Q: What surface of the target does the binder cover?

A: The target is an RNA polymerase sigma factor 70 region 4 type 2 domain-containing protein from Pseudomonadota, possibly just one domain of it. The binder, a 63-residue minibinder, lays two helices across a largely helical surface, where leucines, isoleucines and aromatic residues are bordered by charged side chains. All structures and binding effects here come from computer models of the interface, and none is measured.

Q: These are the sequences.

Target: MPDSTSNPELIGALALHYDDLVAYIRRRFQGSQFAREVVHDVCVQLLEKPPQQPVKLPFAFLRKVSFNKAIDRRRADNSRAALIDYTADVPDWHVHDLDGAASLDFEQQLHALLAIIDSLPARARQVFLLHRIHGMPQKEIATELGISLNMVTQHFSRAMHTIARQWEPARRALATP

Starting binder: MSRRQRRLFRRFAARFRRAFRRLQRRRGGSADPSILFLNLFLYFLFNGGDFDLSDEDFDFFFF

Co-folded model of the target and the binder:
Amino acid sequence: MPDSTSNPELIGALALHYDDLVAYIRRRFQGSQFAREVVHDVCVQLLEKPPQQPVKLPFAFLRKVSFNKAIDRRRADNSRAALIDYTADVPDWHVHDLDGAASLDFEQQLHALLAIIDSLPARARQVFLLHRIHGMPQKEIATELGISLNMVTQHFSRAMHTIARQWEPARRALATP
Amino acid sequence: MSRRQRRLFRRFAARFRRAFRRLQRRRGGSADPSILFLNLFLYFLFNGGDFDLSDEDFDFFFF
């Protein structure tokens, strides 16, 4: 069985085709911010729960997942609003909205990420910071901390899973005033 | 948190902000901050917090 498309290959496809995915959703559901949020959610979701099966056509897969996510979000929005709006295209005001939202959204997201890292168990946080921030190889971390390489790997994996699991809820909490 | 961990934390935040400003400059002021943040977050998860990349590597990961 060939090794499936790894997370780096799928993430590479996301990075390469991100704007195409956003345009794909924007054309079908209208709303630049809505489309970006949908694709962002898909990216985070795939980091938390990578596909169990190999992905043969990454872009086609990403379009399908993004489309289904958009349907689900639009359906939820319509239920809360008790009104379905099928009307014409909304003019693009991205220049003003983007600039204002850009500053607040970035710093809020960065703060949320740092808070998640700060909340890690002490040893997992230590391993994560040394490996991902300081750039120390895991074997060297094991020597420095006086623990086995296997324990370093377990602490790092725990940190990565915690960050991935907690990011989507934290980002979602930031999305609304 | 130890003094070393606090220093690494501040270094990461500074590097992340610097990378964000570089991305914003290269994409222009109309770039969606959620997209920029997502790209930086994904890069960080898979490659670590060293954002001091050549222009060629930067373009590969972010454009």

Each step is compared with the baseline, the best design up to that point. What does the replacement F37L do in the binder's second helix?

A: Predicted binding is much weaker, so the starting design remains the baseline. The binder's Phe37 nestles among the target's Phe106, Gln109, Leu110, Leu113 and Trp167. With leucine there, no reliable bound arrangement emerges. Leucine is hydrophobic too, but it probably lacks the reach and broad, flat face needed to span this patch.

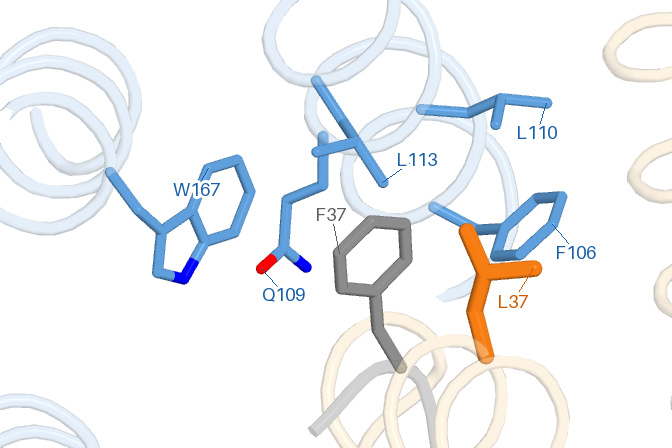
F37L overlaid on the earlier pose near Phe106, Leu110, Leu113 and Trp167, with the old side chain gray, the new one orange and target residues blue. Dashes in these pictures mark polar contacts in a single prediction; the text goes by what most predictions agree on, which may be fewer bonds.

Q: What about M1E, at the binder's amino terminus?

A: It ranks far worse and is dropped. Met1 only grazes the target's Asp118 and Arg125, and the variant cannot be placed on the target with confidence. A new negative charge near Asp118 might be unwelcome, but such faint contacts do not explain so large an effect.

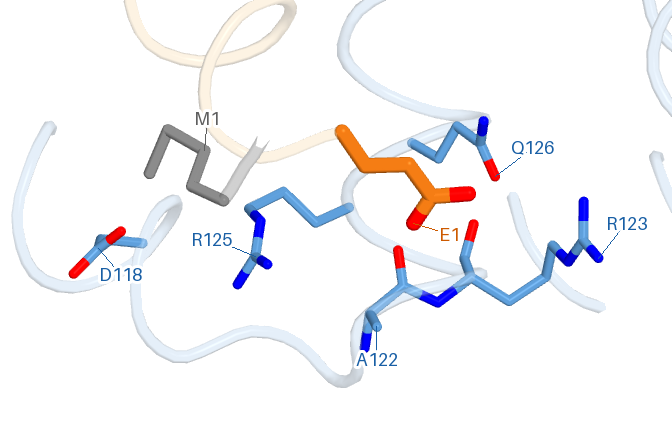
M1E overlaid on the earlier pose, with the target's Asp118, Arg125 and Gln126.

Q: How does Q5E+F12L, in the first helix, fare?

A: Predicted affinity is much higher, and this becomes the baseline. The binder's Gln5 forms a hydrogen bond with the target's Arg125. Glu5 turns that into a salt bridge, pairing opposite charges, and still rests against the target's Leu129. At binder position 12, leucine keeps the phenylalanine's contacts with the target's Leu114 and Ile133 but gives up Leu113.

The binder also shifts. Its Arg4, Phe9 and Arg11 gain contact with the target's Leu130, Arg125 and Ile133, respectively, while its Arg17 leaves Phe106. Since the replacements arrive together, this step cannot divide the credit between them.

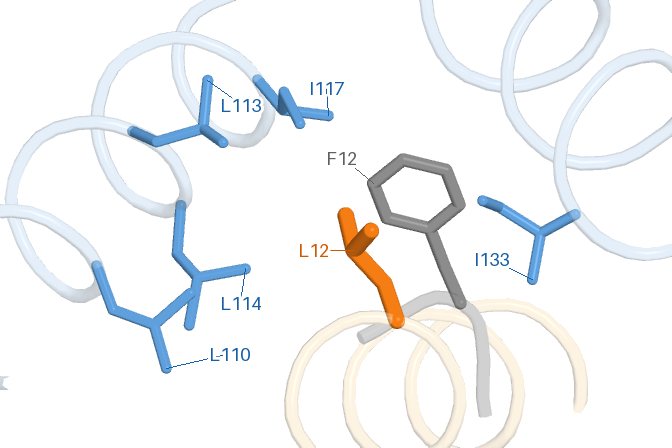
F12L, with the target's Leu113, Leu114 and Ile133.

Q: What happens with E5Q, which restores the glutamine and leaves Leu12 in place?

A: Predicted binding is weaker, so Glu5 stays. The salt bridge to the target's Arg125 reverts to a hydrogen bond, the contact with Leu129 persists, and the pose moves. Glutamate and glutamine are nearly the same size, so this comparison suggests that the negative charge itself helps.

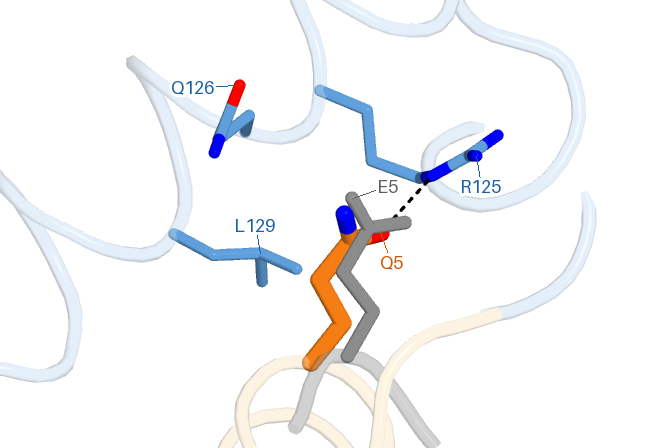
E5Q beside the target's Arg125, Gln126 and Leu129.

Q: And F41L, in the second helix?

A: The replacement is predicted to be advantageous and joins the baseline. The binder's Phe41 lies against the target's Leu113, Ile163 and Trp167, whereas Leu41 keeps Leu113 and Trp167 and lets go of Ile163. As the binder resettles, its Arg17 regains contact with the target's Phe106. A smaller hydrophobic side chain may let the helices seat more comfortably, even though it touches less of the target itself.

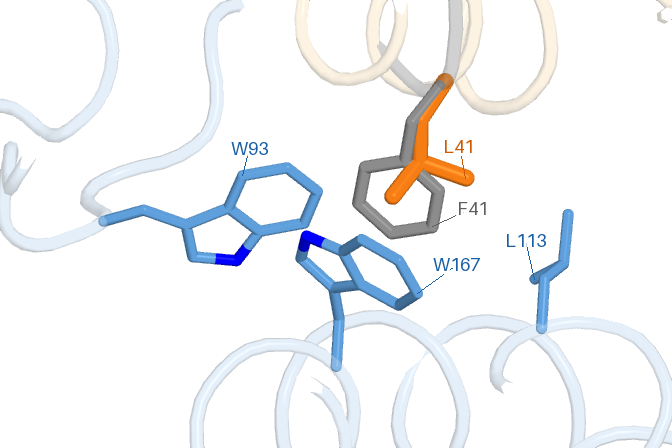
F41L near the target's Leu113 and Trp167, with the old binder overlaid on the new pose.

Q: What does L45Y do, one turn along that helix?

A: It ranks better, and Tyr45 is carried forward. Both leucine and tyrosine make a backbone hydrogen bond with the target's Arg132 and lean on Met160. With a shift in pose, the tyrosine touches the target's Ala164 in place of Ile163. Alanine's tiny side chain leaves room on a helix surface, and the longer, flat ring plausibly covers that spot better.

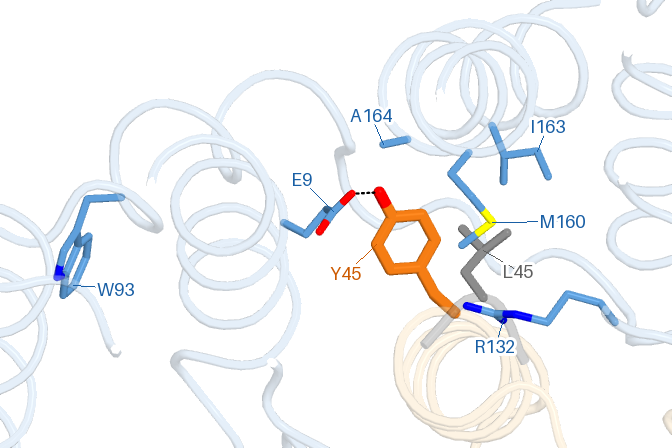
L45Y, with the target's Arg132, Met160, Ile163 and Ala164.

Q: What comes of S30T, in the loop between the binder's helices?

A: Predicted affinity is about the same, and the baseline keeps Ser30. The pose moves, but neither serine nor threonine has a lasting contact with the target. The added methyl group apparently has nothing to engage.

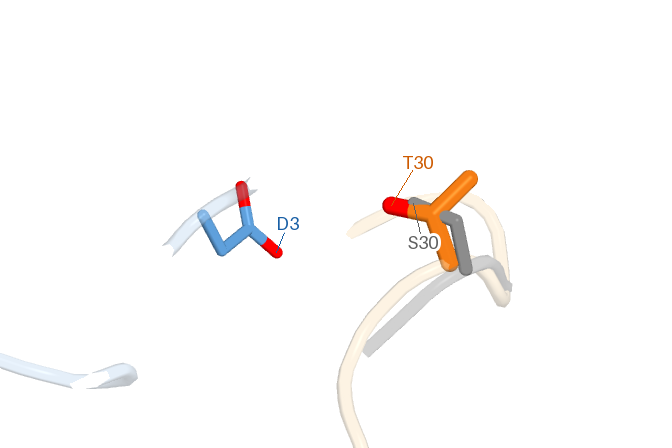
S30T and the target's Asp3, with the old binder overlaid on the new pose.

Q: And P33V, at the start of the second helix?

A: This is predicted to be severely damaging, so Pro33 stays. The proline sits against the target's Asp105 and makes a backbone hydrogen bond with Gln109, while the valine variant has no dependable placement. Proline restricts the backbone and often suits the first turn of a helix. It may hold this end in shape for the target, a job that valine would do poorly.

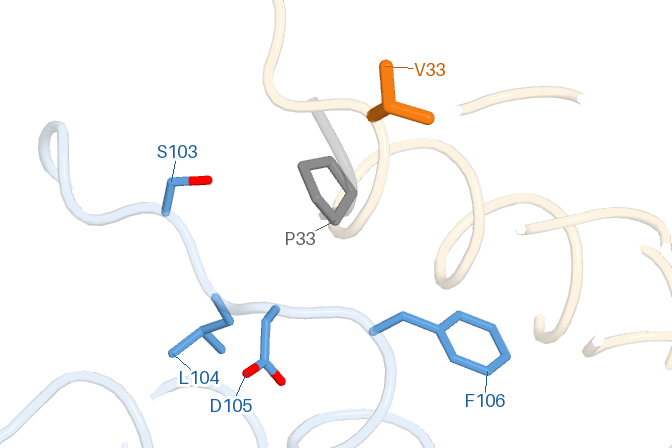
P33V overlaid on the earlier pose, with the target's Ser103, Leu104, Asp105 and Phe106.

Q: How about A14R, in the first helix?

A: It is predicted to be tolerated, with no real gain, and is not adopted. Neither alanine nor arginine engages the target steadily, although the pose shifts. The position seems to lie clear of the interface, where a long, charged side chain can extend into water.

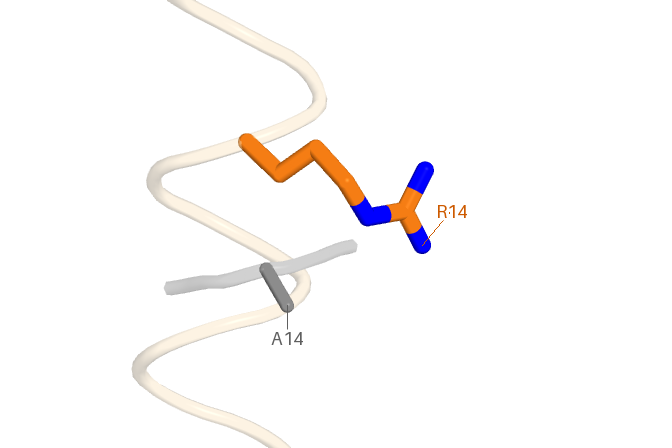
A14R, with no target residue close enough to be drawn.

Q: What is the effect of F9L, in the same helix?

A: Predicted binding is essentially unchanged, and Phe9 remains in the baseline. The ring touches the target's Leu114, Ile117, Asp118 and Leu129. In a shifted pose, leucine retains only Ile117 and Leu129. That hydrophobic contact may be the part that matters, since the rest is lost at no evident cost.

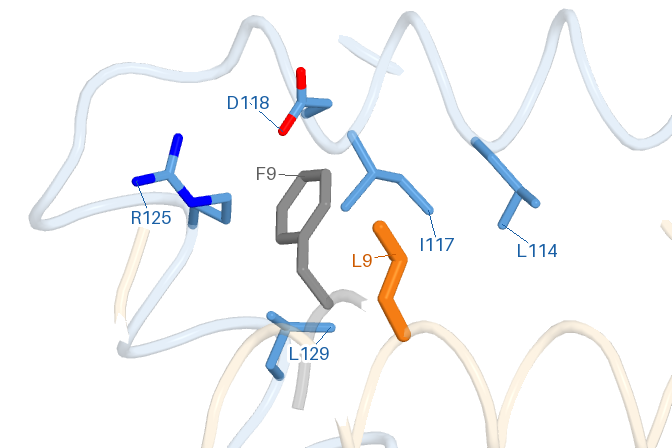
F9L among the target's Leu114, Ile117, Asp118 and Leu129.

Q: What about N47F, at the far end of the second helix?

A: It ranks level with the baseline and is set aside. Neither the asparagine nor the phenylalanine holds a consistent contact with the target. An extra hydrophobic ring seems to offer little without a surface to lie against.

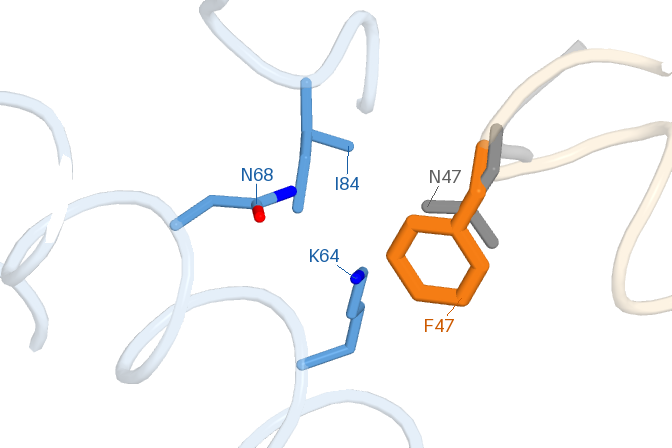
N47F with the target's Lys64, Asn68 and Ile84, the old binder overlaid on the new pose.

Q: How does R15I, in the first helix, turn out?

A: Predicted affinity is much lower, so Arg15 is retained. The arginine forms a hydrogen bond with the backbone of the target's Ile133. Isoleucine's side chain cannot do that, and it merely brushes the same residue.

In the altered pose, the binder's Phe16 gains contact with the target's Phe106, and its Phe44 and Asn47 gain contacts with Arg132, while its Tyr45 loses Ala164. The new contacts do not compensate, which suggests that the arginine's hydrogen bond is an important anchor.

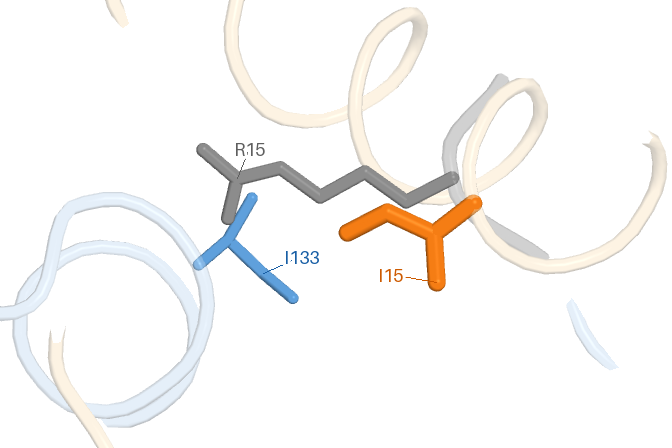
R15I beside the target's Ile133, with the old binder overlaid on the new pose.

Q: And N47G, which removes that position's side chain altogether?

A: The replacement is predicted to be neutral, and the baseline keeps Asn47. Glycine comes just within reach of the target's Arg132. As the pose adjusts, the backbone hydrogen bond to Arg132 passes from the binder's Tyr45 to its Gly48, and its Phe44 settles against that arginine. These changes may offset one another. With asparagine, phenylalanine and glycine all ranking alike, the side chain here appears to matter little.

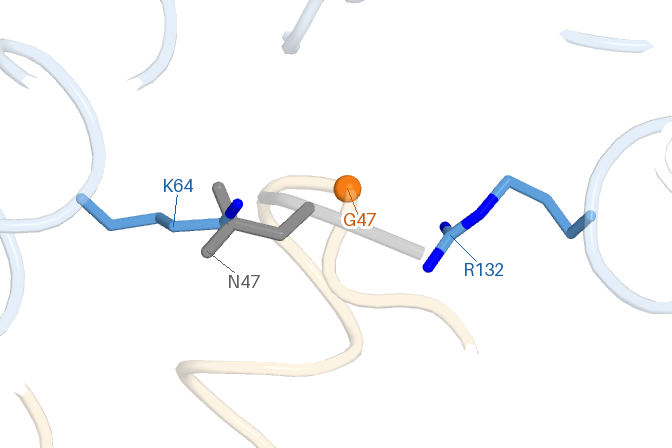
N47G near the target's Lys64 and Arg132, with the old binder overlaid on the new pose.

Q: What does E5Q do now that the baseline carries Leu41 and Tyr45?

A: Predicted binding is far weaker, and Glu5 again stays. The glutamate pairs with the target's Arg125 and touches Leu129, whereas the glutamine variant yields no trustworthy pose. The direction matches the earlier comparison and supports a role for the charge. The contacts do not show why the penalty is larger this time.

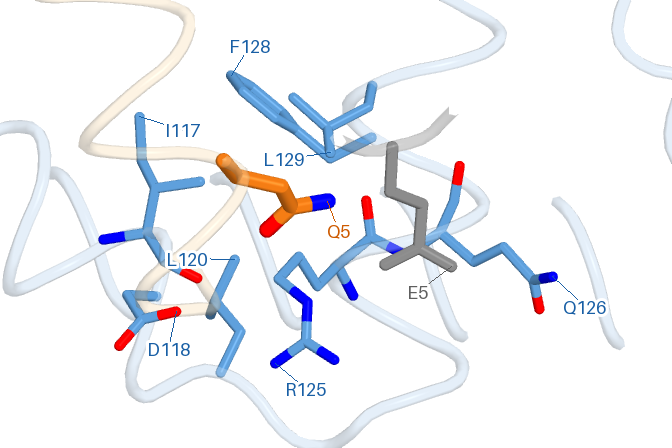
E5Q overlaid on the earlier pose, with the target's Asp118, Arg125 and Leu129.

Q: What about L41Y, in the second helix?

A: It ranks much worse, leaving Leu41 in place. Leucine fits against the target's Leu113 and Trp167, but with tyrosine the binder's placement becomes uncertain. Leucine thus outranks both aromatic residues tried here. The space probably suits a compact, nonpolar side chain, and tyrosine brings both a bulky ring and a hydroxyl that may lack a partner.

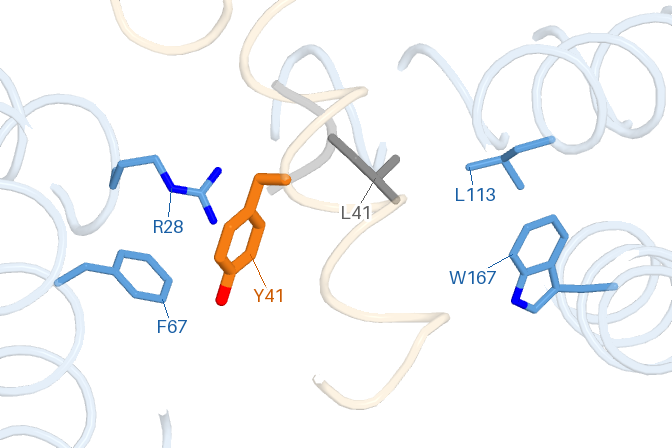
L41Y, with the target's Leu113 and Trp167.

Q: And R4Q+F37I, with a replacement in each helix?

A: Together they are predicted to be very damaging, and neither is kept. The binder's Arg4 forms a salt bridge with the target's Glu144 and lies against Leu130. Gln4 loses the bridge and scarcely reaches Leu130. Ile37 keeps the target's Phe106, Gln109 and Trp167 but loses Leu110 and Leu113.

The pose changes too. The binder's Arg11 gains a hydrogen bond to the backbone of the target's Ile133, while its Phe44 and Tyr45 lose Phe128 and Ala164, respectively. The earlier F37L result makes the missing ring a plausible cause, but the effects of these two replacements cannot be separated.

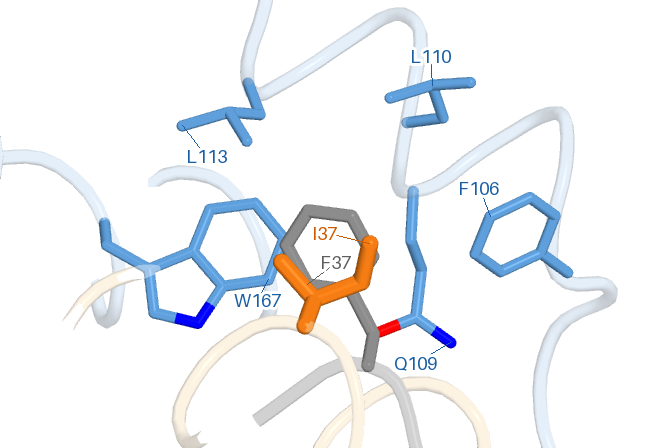
F37I among the target's Phe106, Gln109, Leu110, Leu113 and Trp167.

Q: Which design is best overall?

A: The one carrying Q5E+F12L+F41L+L45Y. It ranks far better than the starting binder, and its interface is predicted with confidence.

Final binder: MSRRERRLFRRLAARFRRAFRRLQRRRGGSADPSILFLNLLLYFYFNGGDFDLSDEDFDFFFF

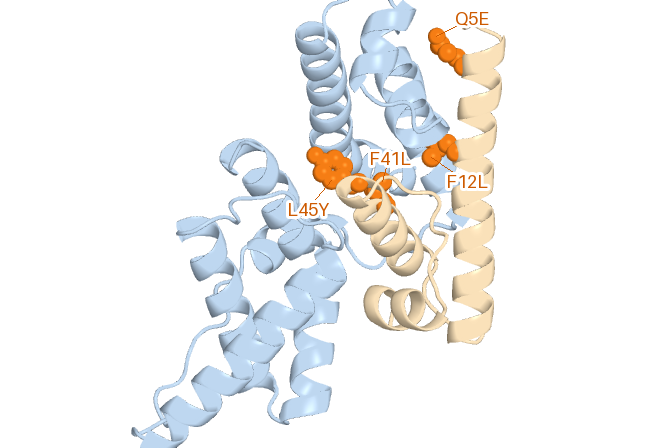
The whole final complex, with the target pale blue, the binder pale orange and the side chains that differ from the start as orange spheres.

Q: What does this target want from a binder?

A: The predictions favor hydrophobic side chains sized to each site. On the binder's second helix, that means phenylalanine at 37 for the patch around the target's Phe106, Leu110 and Trp167, a compact leucine at 41 against Leu113 and Trp167, and tyrosine at 45 over Met160 and Ala164. Proline is preferred to valine at 33. On the first helix, Leu8, Phe9 and Leu12 cover the target's surface around Leu114, Leu129 and Ile133. Leucine also serves at 9, while Leu8 is untested and Leu12 is never assessed alone.

Around that core, the predictions favor glutamate at binder position 5 to pair with the target's Arg125, and arginine at 15 to reach the backbone of Ile133. The binder's Arg4 pairs with the target's Glu144, though its separate worth is unknown. Binder positions 14, 30 and 47 accept the replacements tried without benefit. The changes predicted to be worth avoiding are removing the ring at 37, putting a ring at 41, neutralizing Glu5, trading Arg15 for isoleucine and, for reasons the contacts leave unclear, placing glutamate at position 1.